Researcher: The target is a DUF493 domain-containing protein from Gammaproteobacteria: MGKRLGNGNGSQHEDLIEFPCKYEVKAMGLKSVRFEALVQEIVSRHIGATDLRATQSRSSRNDRYVSITCIVWVTSREQLERIYGDLRDCPEVLMTL

The starting nanobody, numbered sequentially along its chain, is: QVQLVESGGGLVQPGGSLRLSCAASGFNFPILFVNWYRQVPGQGLEWVTSIFEGDDELYADSVKGRFTVSRDNPKSTVSLQMNSLKPEDTGVYYCMAGQYSRRGKFHWGQGTQVTVSS

In silico complex, binder last:
Amino acid sequence: MGKRLGNGNGSQHEDLIEFPCKYEVKAMGLKSVRFEALVQEIVSRHIGATDLRATQSRSSRNDRYVSITCIVWVTSREQLERIYGDLRDCPEVLMTL
Amino acid sequence: QVQLVESGGGLVQPGGSLRLSCAASGFNFPILFVNWYRQVPGQGLEWVTSIFEGDDELYADSVKGRFTVSRDNPKSTVSLQMNSLKPEDTGVYYCMAGQYSRRGKFHWGQGTQVTVSS
Repeated sequence: MGKRLGNGNGSQHEDLIEFPCKYEVKAMGLKSVRFEALVQEIVSRHIGATDLRATQSRSSRNDRYVSITCIVWVTSREQLERIYGDLRDCPEVLMTL
Repeated sequence: QVQLVESGGGLVQPGGSLRLSCAASGFNFPILFVNWYRQVPGQGLEWVTSIFEGDDELYADSVKGRFTVSRDNPKSTVSLQMNSLKPEDTGVYYCMAGQYSRRGKFHWGQGTQVTVSS
């Protein structure tokens, strides 16, 4: 069993995940309107048209950072891994949660 | 080599408080952020809070208002003050740190046990 926790960036992938499921994909970066749209675009590449069920944002106390949560319907671990891979490759994404 | 060491865990009654510490050493670059996670029995790992440069903070909804993260840069420590503890807060608490020039390279502590029980 490979450890998925702390795959170098704080990913929330767990061995206990049963697919298909709703999953919270969370990415953090510097606050901007561009960042939210960018996270949504990356996540949407890898899911069906109706599988992005909700998007939430939360700003840090000093309003410098934002966490974007995409609530997605996913059918496999490989799908999540593609999403997180693209998020990690995005320069604006400081971390995934 | 980079090390993070958590401490301050223990047994506490519901409604009580604990203060966890995460001591960092061996970092060659400035730490960009520190996260706290917990592994709660019967659940996977859960993000609790992040602290960034300038002591900017984010909290999970489940702990907001009860937990406070803080940093003491001269001591290279991050603390997690946990108040109004509930049995649901029981778990192993881990700190994790990311550095600027080392994107995608994160460092984890060994964990410290927190048990909230009568």

Modeller: All structures and effects here come from computational prediction, with no binding measurements behind them.

Researcher: What does E53D/F106E do to the starting design?

Modeller: It is predicted to strengthen binding, so this variant becomes the template for further edits. In CDR2, Glu53 only brushes the target's Tyr65, whereas the shorter Asp53 hydrogen-bonds to it and engages the target's Arg64 through a salt bridge and a backbone hydrogen bond. In CDR3, Phe106 rests against the target's Gly8, while Glu106 just grazes Asn7. The new polar bonds are a plausible cause, though neither edit is seen alone.

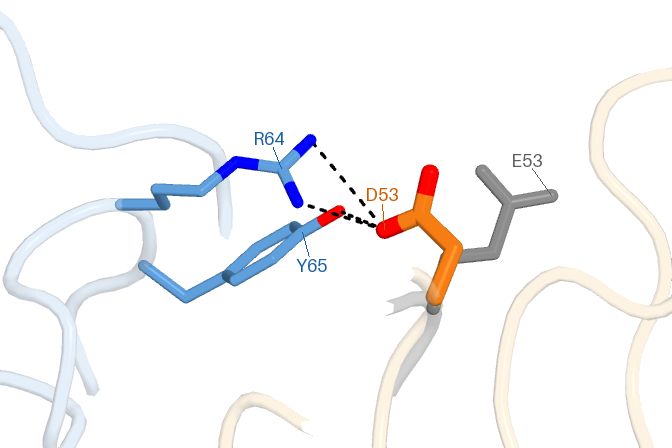
E53D beside the target's Arg64 and Tyr65, with the old side chain gray, the new one orange and target residues blue. These views use one predicted model apiece and draw its polar contacts as dashes; some don't hold up in repeat predictions, and the text doesn't count them.

Researcher: What about D53E/L58M/G98I/G104L?

Modeller: The modelled interaction gets stronger, and this is the new template. Leu58 in CDR2 meets the target's Met28, Arg58 and Ser67; flexible Met58 lies across its Arg58 to Ser60 and Tyr65 to Ser67. Two CDR3 glycines without lasting contacts become Ile98, against the target's Met95, and Leu104, against its Leu94. The binder's Glu106 also gains a salt bridge to the target's Arg4.

Added hydrophobic contact may outweigh the losses: restoring Glu53 gives up Asp53's bonds, the binder's Phe52 leaves the target's Met95, and its Arg103 loses hydrogen bonds to the target's backbone.

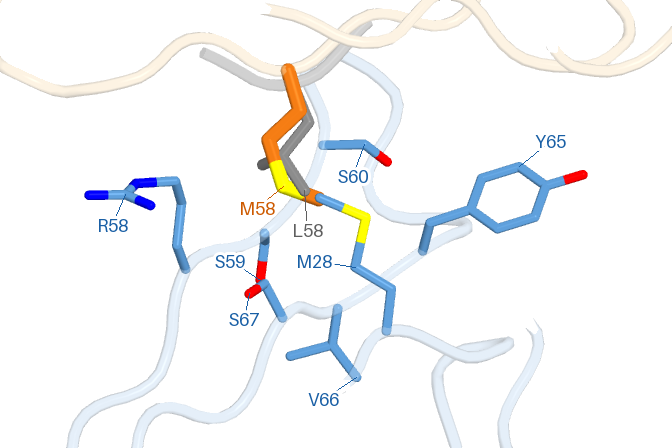
L58M with the target's Met28, Arg58 to Ser60 and Tyr65 to Ser67.

Researcher: How does E57K/M58G fare?

Modeller: It is predicted to diminish binding sharply, and no reliable binding arrangement emerges. In the template, CDR2's Glu57 holds the target's Arg61 by a salt bridge and a hydrogen bond between backbones. Lysine would put a positive charge beside that arginine, and glycine removes the broad contact of the binder's Met58. Either could be responsible.

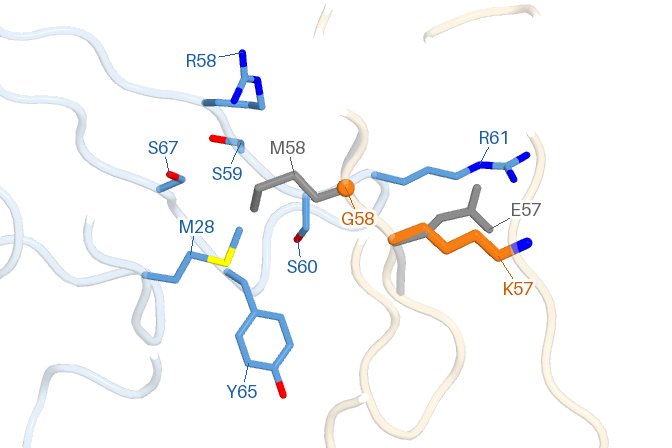
M58G/E57K overlaid on the template's pose, near the target's Met28, Arg58, Arg61 and Tyr65.

Researcher: And F52Y by itself?

Modeller: The modelled interaction gets much weaker. In CDR2, Tyr52 touches the same target residues as Phe52: Met28, Ser60 and Tyr65. The binder even adds contacts, from Leu104 to the target's Met95 and from Glu106 to its Arg88, so the contacts don't explain the drop. Perhaps the extra hydroxyl is costly to bury there.

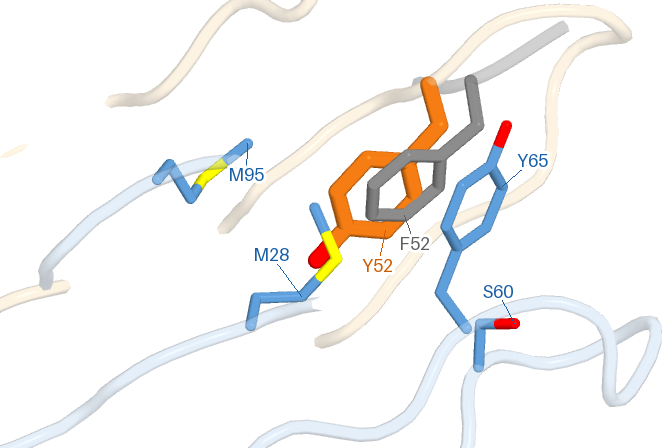
F52Y among the target's Met28, Ser60, Tyr65 and Met95.

Researcher: What happens with G54D/D56F/Y59E/L104F?

Modeller: Predicted binding falls steeply, leaving the nanobody's placement uncertain. In the template, CDR2's Asp56 hydrogen-bonds to the target's Ser60 and to the backbone of its Arg61, Asn62 and Arg64. A phenyl ring cannot make those bonds, which makes D56F a likely cause. However, the other edits also alter the binder's contact with the target's Leu94 and its faint ones with Asn62 and Arg58.

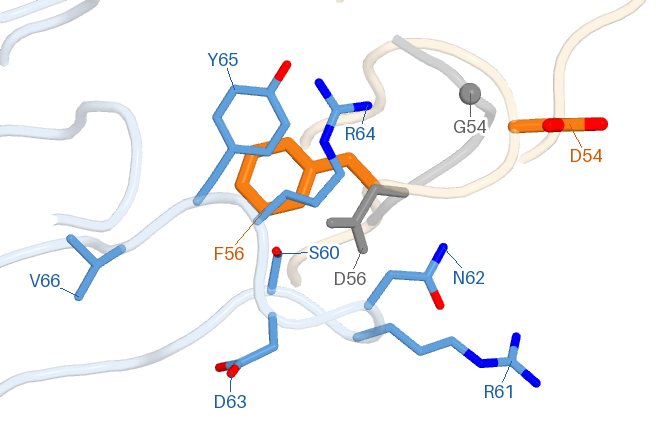
D56F/G54D overlaid on the template's pose, beside target residues Ser60 to Val66.

Researcher: Where does S50D/F52S/Y100K/L104Q lead?

Modeller: This variant is predicted to weaken binding. The binder's Ser52 keeps the target's Tyr65 but loses Met28 and Ser60, and Gln104 only skims Leu94 and its surroundings, where leucine sat firmly. Asp50, like the serine before it, hardly reaches the target's Met28 and Met95, while Lys100 loses tyrosine's slight touch on Leu94. Polar side chains probably suit this greasy surface less well.

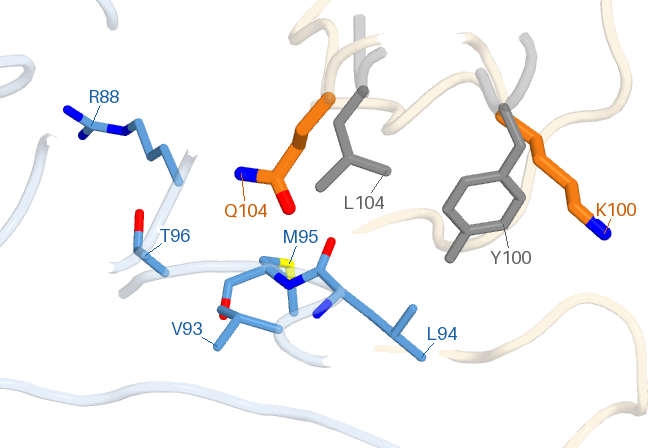
L104Q/Y100K with the target's Arg88 and Val93 to Thr96.

Researcher: What is the effect of F33M?

Modeller: It is predicted to boost binding and is carried into the template. In CDR1, both Phe33 and Met33 lie against the target's Met95, and the binder's Glu106 loses its salt bridge to the target's Arg4. The contacts offer no clear reason for the gain, though a flexible methionine may fit better than a rigid ring.

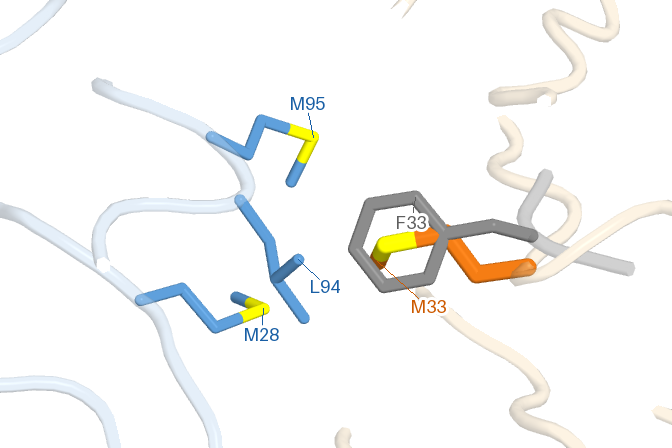
F33M near the target's Met28, Leu94 and Met95.

Researcher: How about E53R/D55V/M96A?

Modeller: Binding is predicted to weaken greatly. The binder's Arg53 stays loosely by the target's Tyr65 and now approaches Arg64, a like charge. Val55 gains a backbone hydrogen bond to the target's Asn62, while Ala96 in CDR3 loses a faint contact with Met95. The binder's Tyr100 also replaces Leu104 against the target's Leu94. Making CDR2 less acidic beside an arginine-bearing loop may be part of the cost.

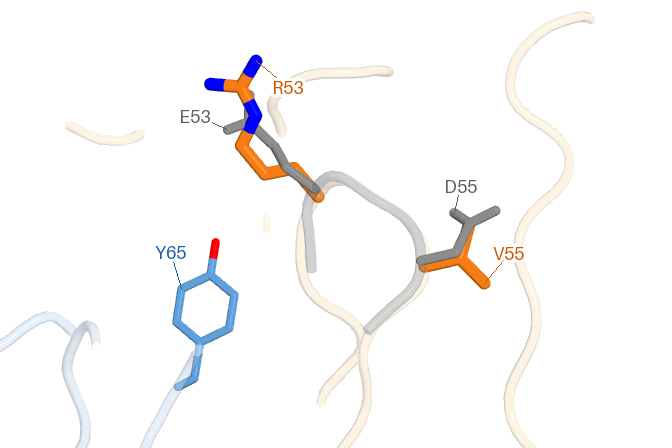
D55V/E53R with the target's Tyr65.

Researcher: What comes of F52R/D55G/M58S/L104T?

Modeller: The modelled interaction becomes far weaker, with no dependable fit to the target. In the template, the binder's Phe52 and Met58 both cover the target's Met28 and Tyr65, Leu104 covers its Leu94, and Asp55 just reaches its Asn62. Swapping three hydrophobic side chains for charged or small polar ones probably strips away too much of that cover.

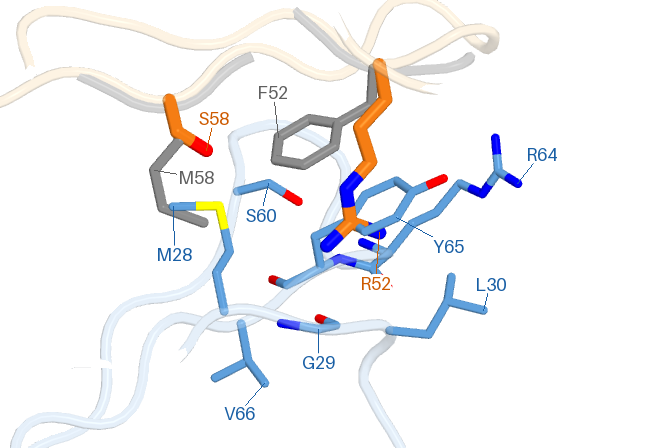
M58S/F52R overlaid on the template's pose, near the target's Met28, Ser60, Arg64 and Tyr65.

Researcher: And L32F/E53W/D56T/E57Q?

Modeller: A large loss of binding is predicted, and the complex is left poorly defined. The binder's Leu32 and Glu53 make only glancing contacts, with the target's Leu94 and Tyr65, and both become bulky rings. Probably more serious, Thr56 lacks the carboxylate that engages the target's Ser60 loop, and neutral Gln57 cannot form a salt bridge with its Arg61.

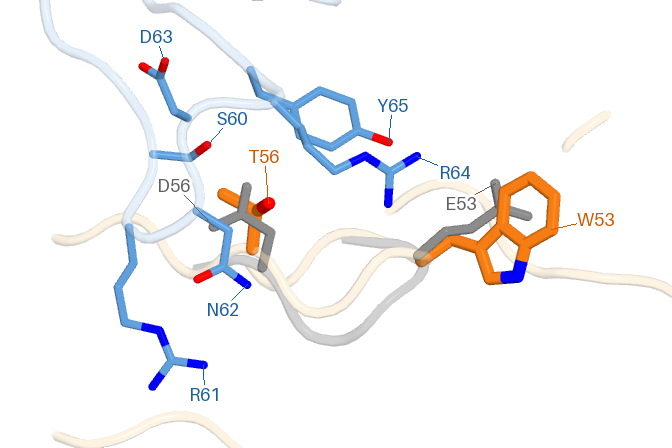
D56T/E53W overlaid on the template's pose, beside target residues Ser60 to Tyr65.

Researcher: What does L32T/F52Y/D56Y/E57F give?

Modeller: It is predicted to diminish binding severely, with no trustworthy docking. Aromatic rings replace the binder's Asp56 and Glu57, the acids that grip the target's loop around Arg61. F52Y is already unfavorable alone, and Thr32 alters only a marginal contact with the target's Leu94, so the CDR2 edits are the likelier causes.

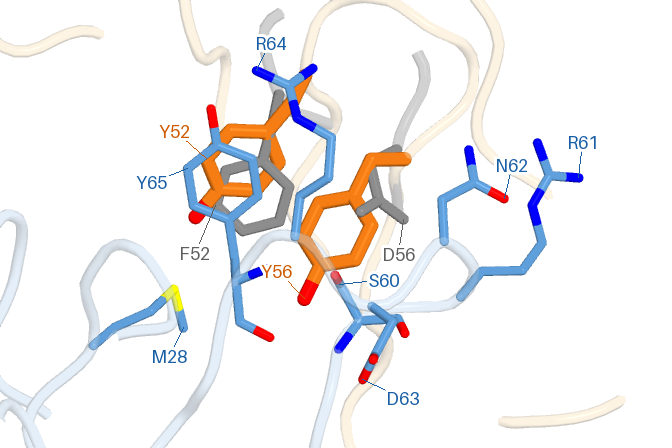
D56Y/F52Y overlaid on the template's pose, with the target's Met28 and Ser60 to Tyr65.

Researcher: How does L32V/N35D/D56S/Y59K compare with the template?

Modeller: The modelled interaction is much weaker, and the nanobody sits differently. In CDR1, Asn35 lies against the target's Met95, whereas Asp35 contacts and hydrogen-bonds to its Tyr65. The binder's Val32, Ser56 and Lys59 make no lasting contact. Serine may be too short, and lacks the charge, to hold the target's loop as Asp56 does.

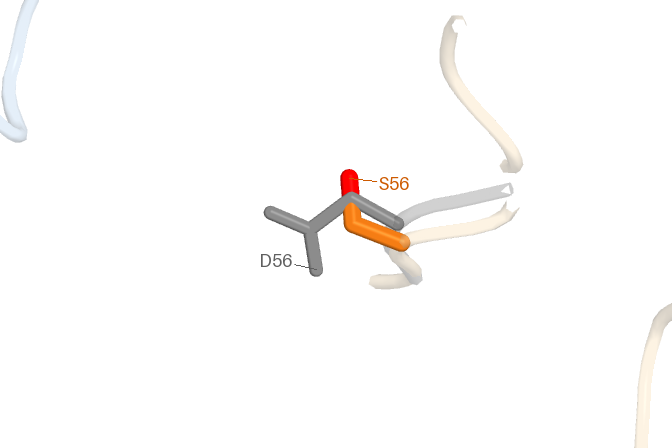
D56S, with the earlier binder overlaid on the variant's pose and no target residue close enough to draw.

Researcher: What about G54A?

Modeller: It is predicted to weaken binding. Gly54 in CDR2 has no stable target contact, and Ala54 only grazes the target's Asn62. The binder's Glu53 gains a salt bridge to the target's Arg64 and a hydrogen bond to Tyr65, but Asp56 loses its contact with that tyrosine. Glycine may allow a turn shape that seats Asp56 better.

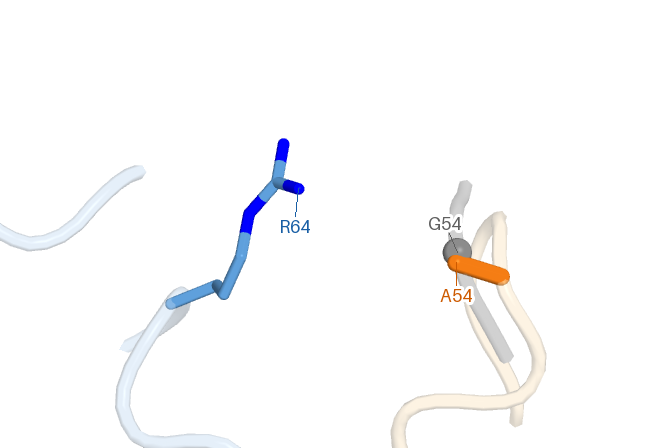
G54A near the target's Arg64.

Researcher: What follows from F52I/D56T?

Modeller: Predicted binding drops heavily, and no clear binding position remains. The binder's Phe52 offers a flat ring to the target's Met28 and Tyr65, which branched isoleucine may not reproduce. Thr56 also removes the carboxylate bonded to the target's Ser60 loop. The two effects can't be separated.

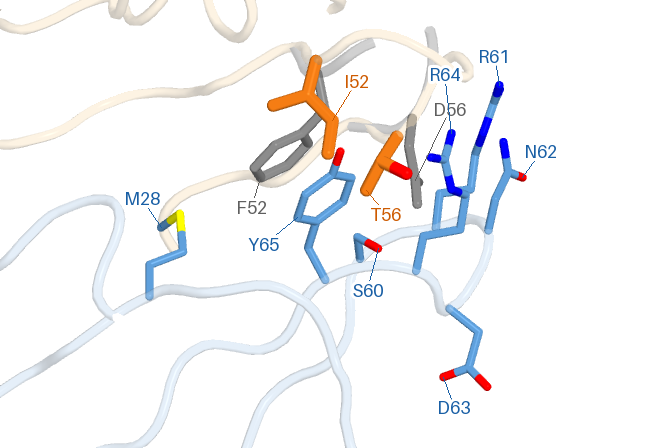
D56T/F52I overlaid on the template's pose, with the target's Met28 and Ser60 to Tyr65.

Researcher: And D56L alone?

Modeller: The modelled interaction gets far weaker, with no convincing arrangement of the two proteins. Leucine resembles aspartate in shape, but its side chain cannot hydrogen-bond to the target's Ser60 or the backbone of Arg61, Asn62 and Arg64. This edit isolates binder position 56 and suggests that its polar bonds anchor the interface.

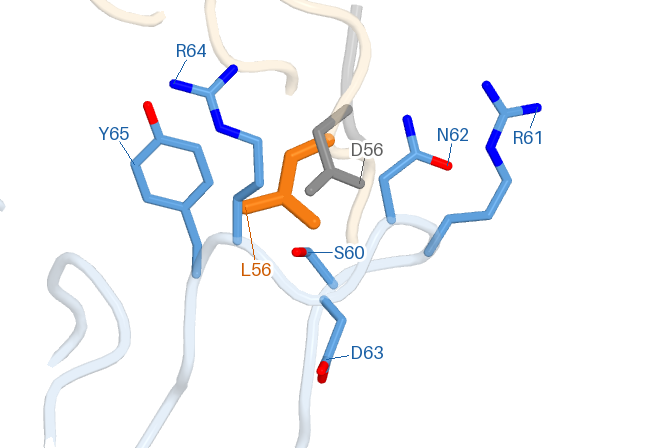
D56L overlaid on the template's pose, beside target residues Ser60 to Tyr65.

Researcher: What does N35K/E57R/Y59F/L104F do?

Modeller: It is predicted to weaken binding drastically, and the nanobody finds no well-defined place. Arg57 would face the target's Arg61 with a like charge, and Lys35 would bring a charge to its hydrophobic Met95. Phe59 alters a slight contact with the target's Arg58, and Phe104 adds bulk at Leu94. The charges are plausible causes, but none is isolated.

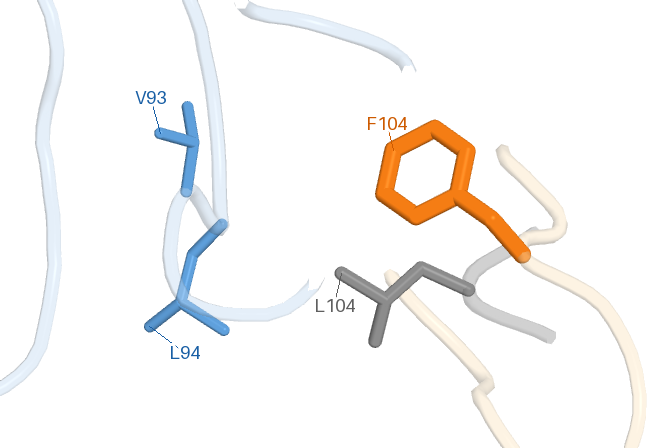
L104F overlaid on the template's pose, with the target's Val93 and Leu94.

Researcher: How does E53F/S101G turn out?

Modeller: Predicted binding is essentially unchanged, so the template stays. The binder's Phe53 trades glutamate's light touch on the target's Tyr65 for contact with its Leu94. In CDR3, neither Ser101 nor Gly101 engages the target consistently. Position 53 apparently doesn't need an acid.

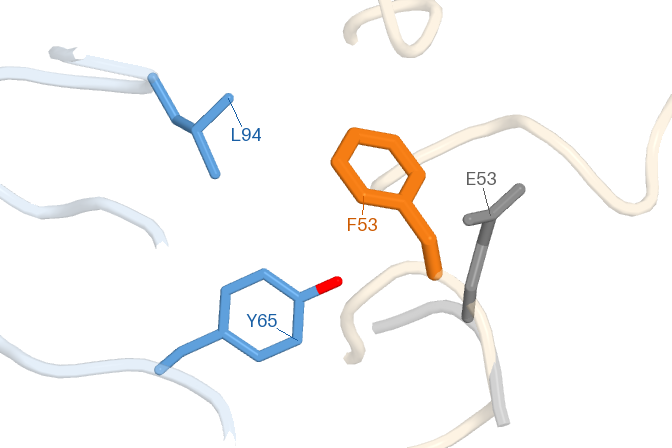
E53F with the target's Tyr65 and Leu94.

Researcher: What about N28T/L32V/Y100R?

Modeller: The modelled interaction gets stronger, making this the template. Yet Thr28 and Val32 in CDR1 and Arg100 in CDR3 make no persistent target contact, and of their predecessors only Leu32 brushes the target, at Leu94. Elsewhere, the binder's framework Trp47 gains contact and a backbone hydrogen bond with the target's Gly8, and Glu106 regains its salt bridge to Arg4. The benefit may be indirect, and no single edit can be credited.

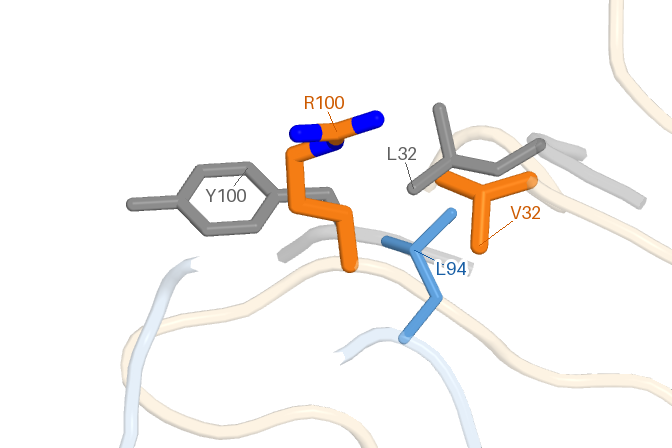
L32V/Y100R near the target's Leu94.

Researcher: Which design is best overall?

Modeller: This last template, which is predicted to bind far more strongly than the starting design, with a confidently modelled interface. It carries N28T/L32V/F33M/L58M/G98I/Y100R/G104L/F106E, and its sequence is: QVQLVESGGGLVQPGGSLRLSCAASGFTFPIVMVNWYRQVPGQGLEWVTSIFEGDDEMYADSVKGRFTVSRDNPKSTVSLQMNSLKPEDTGVYYCMAIQRSRRLKEHWGQGTQVTVSS

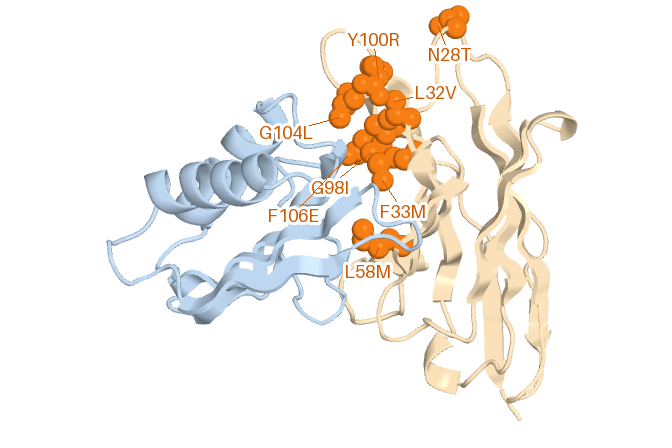
The whole final complex, with the target pale blue, the binder pale orange and side chains that differ from the start as orange spheres.

Researcher: What does this target want from a binder?

Modeller: The predictions favor an acidic CDR2 against the target's loop from Ser60 to Arg64. The binder's Asp56 has the clearest support, since every variant replacing it fares far worse. Glu57 pairs with the target's Arg61, though it is never edited alone, and Gly54 is preferred to alanine.

They also favor hydrophobic cover for the target's strands: the binder's Phe52 on Tyr65, Met58 across Met28 and Tyr65 to Ser67, Met33 and Ile98 on Met95, and Leu104 on Leu94. Around these, the binder's Asn35 and Trp47 add contact, while its Asp61 and Glu106 pair with the target's Arg58 and Arg4.

The changes to avoid in the binder appear to be losing Asp56's carboxylate, placing positive charges beside the target's arginines, and making the hydrophobic contacts polar, even by a single hydroxyl at position 52.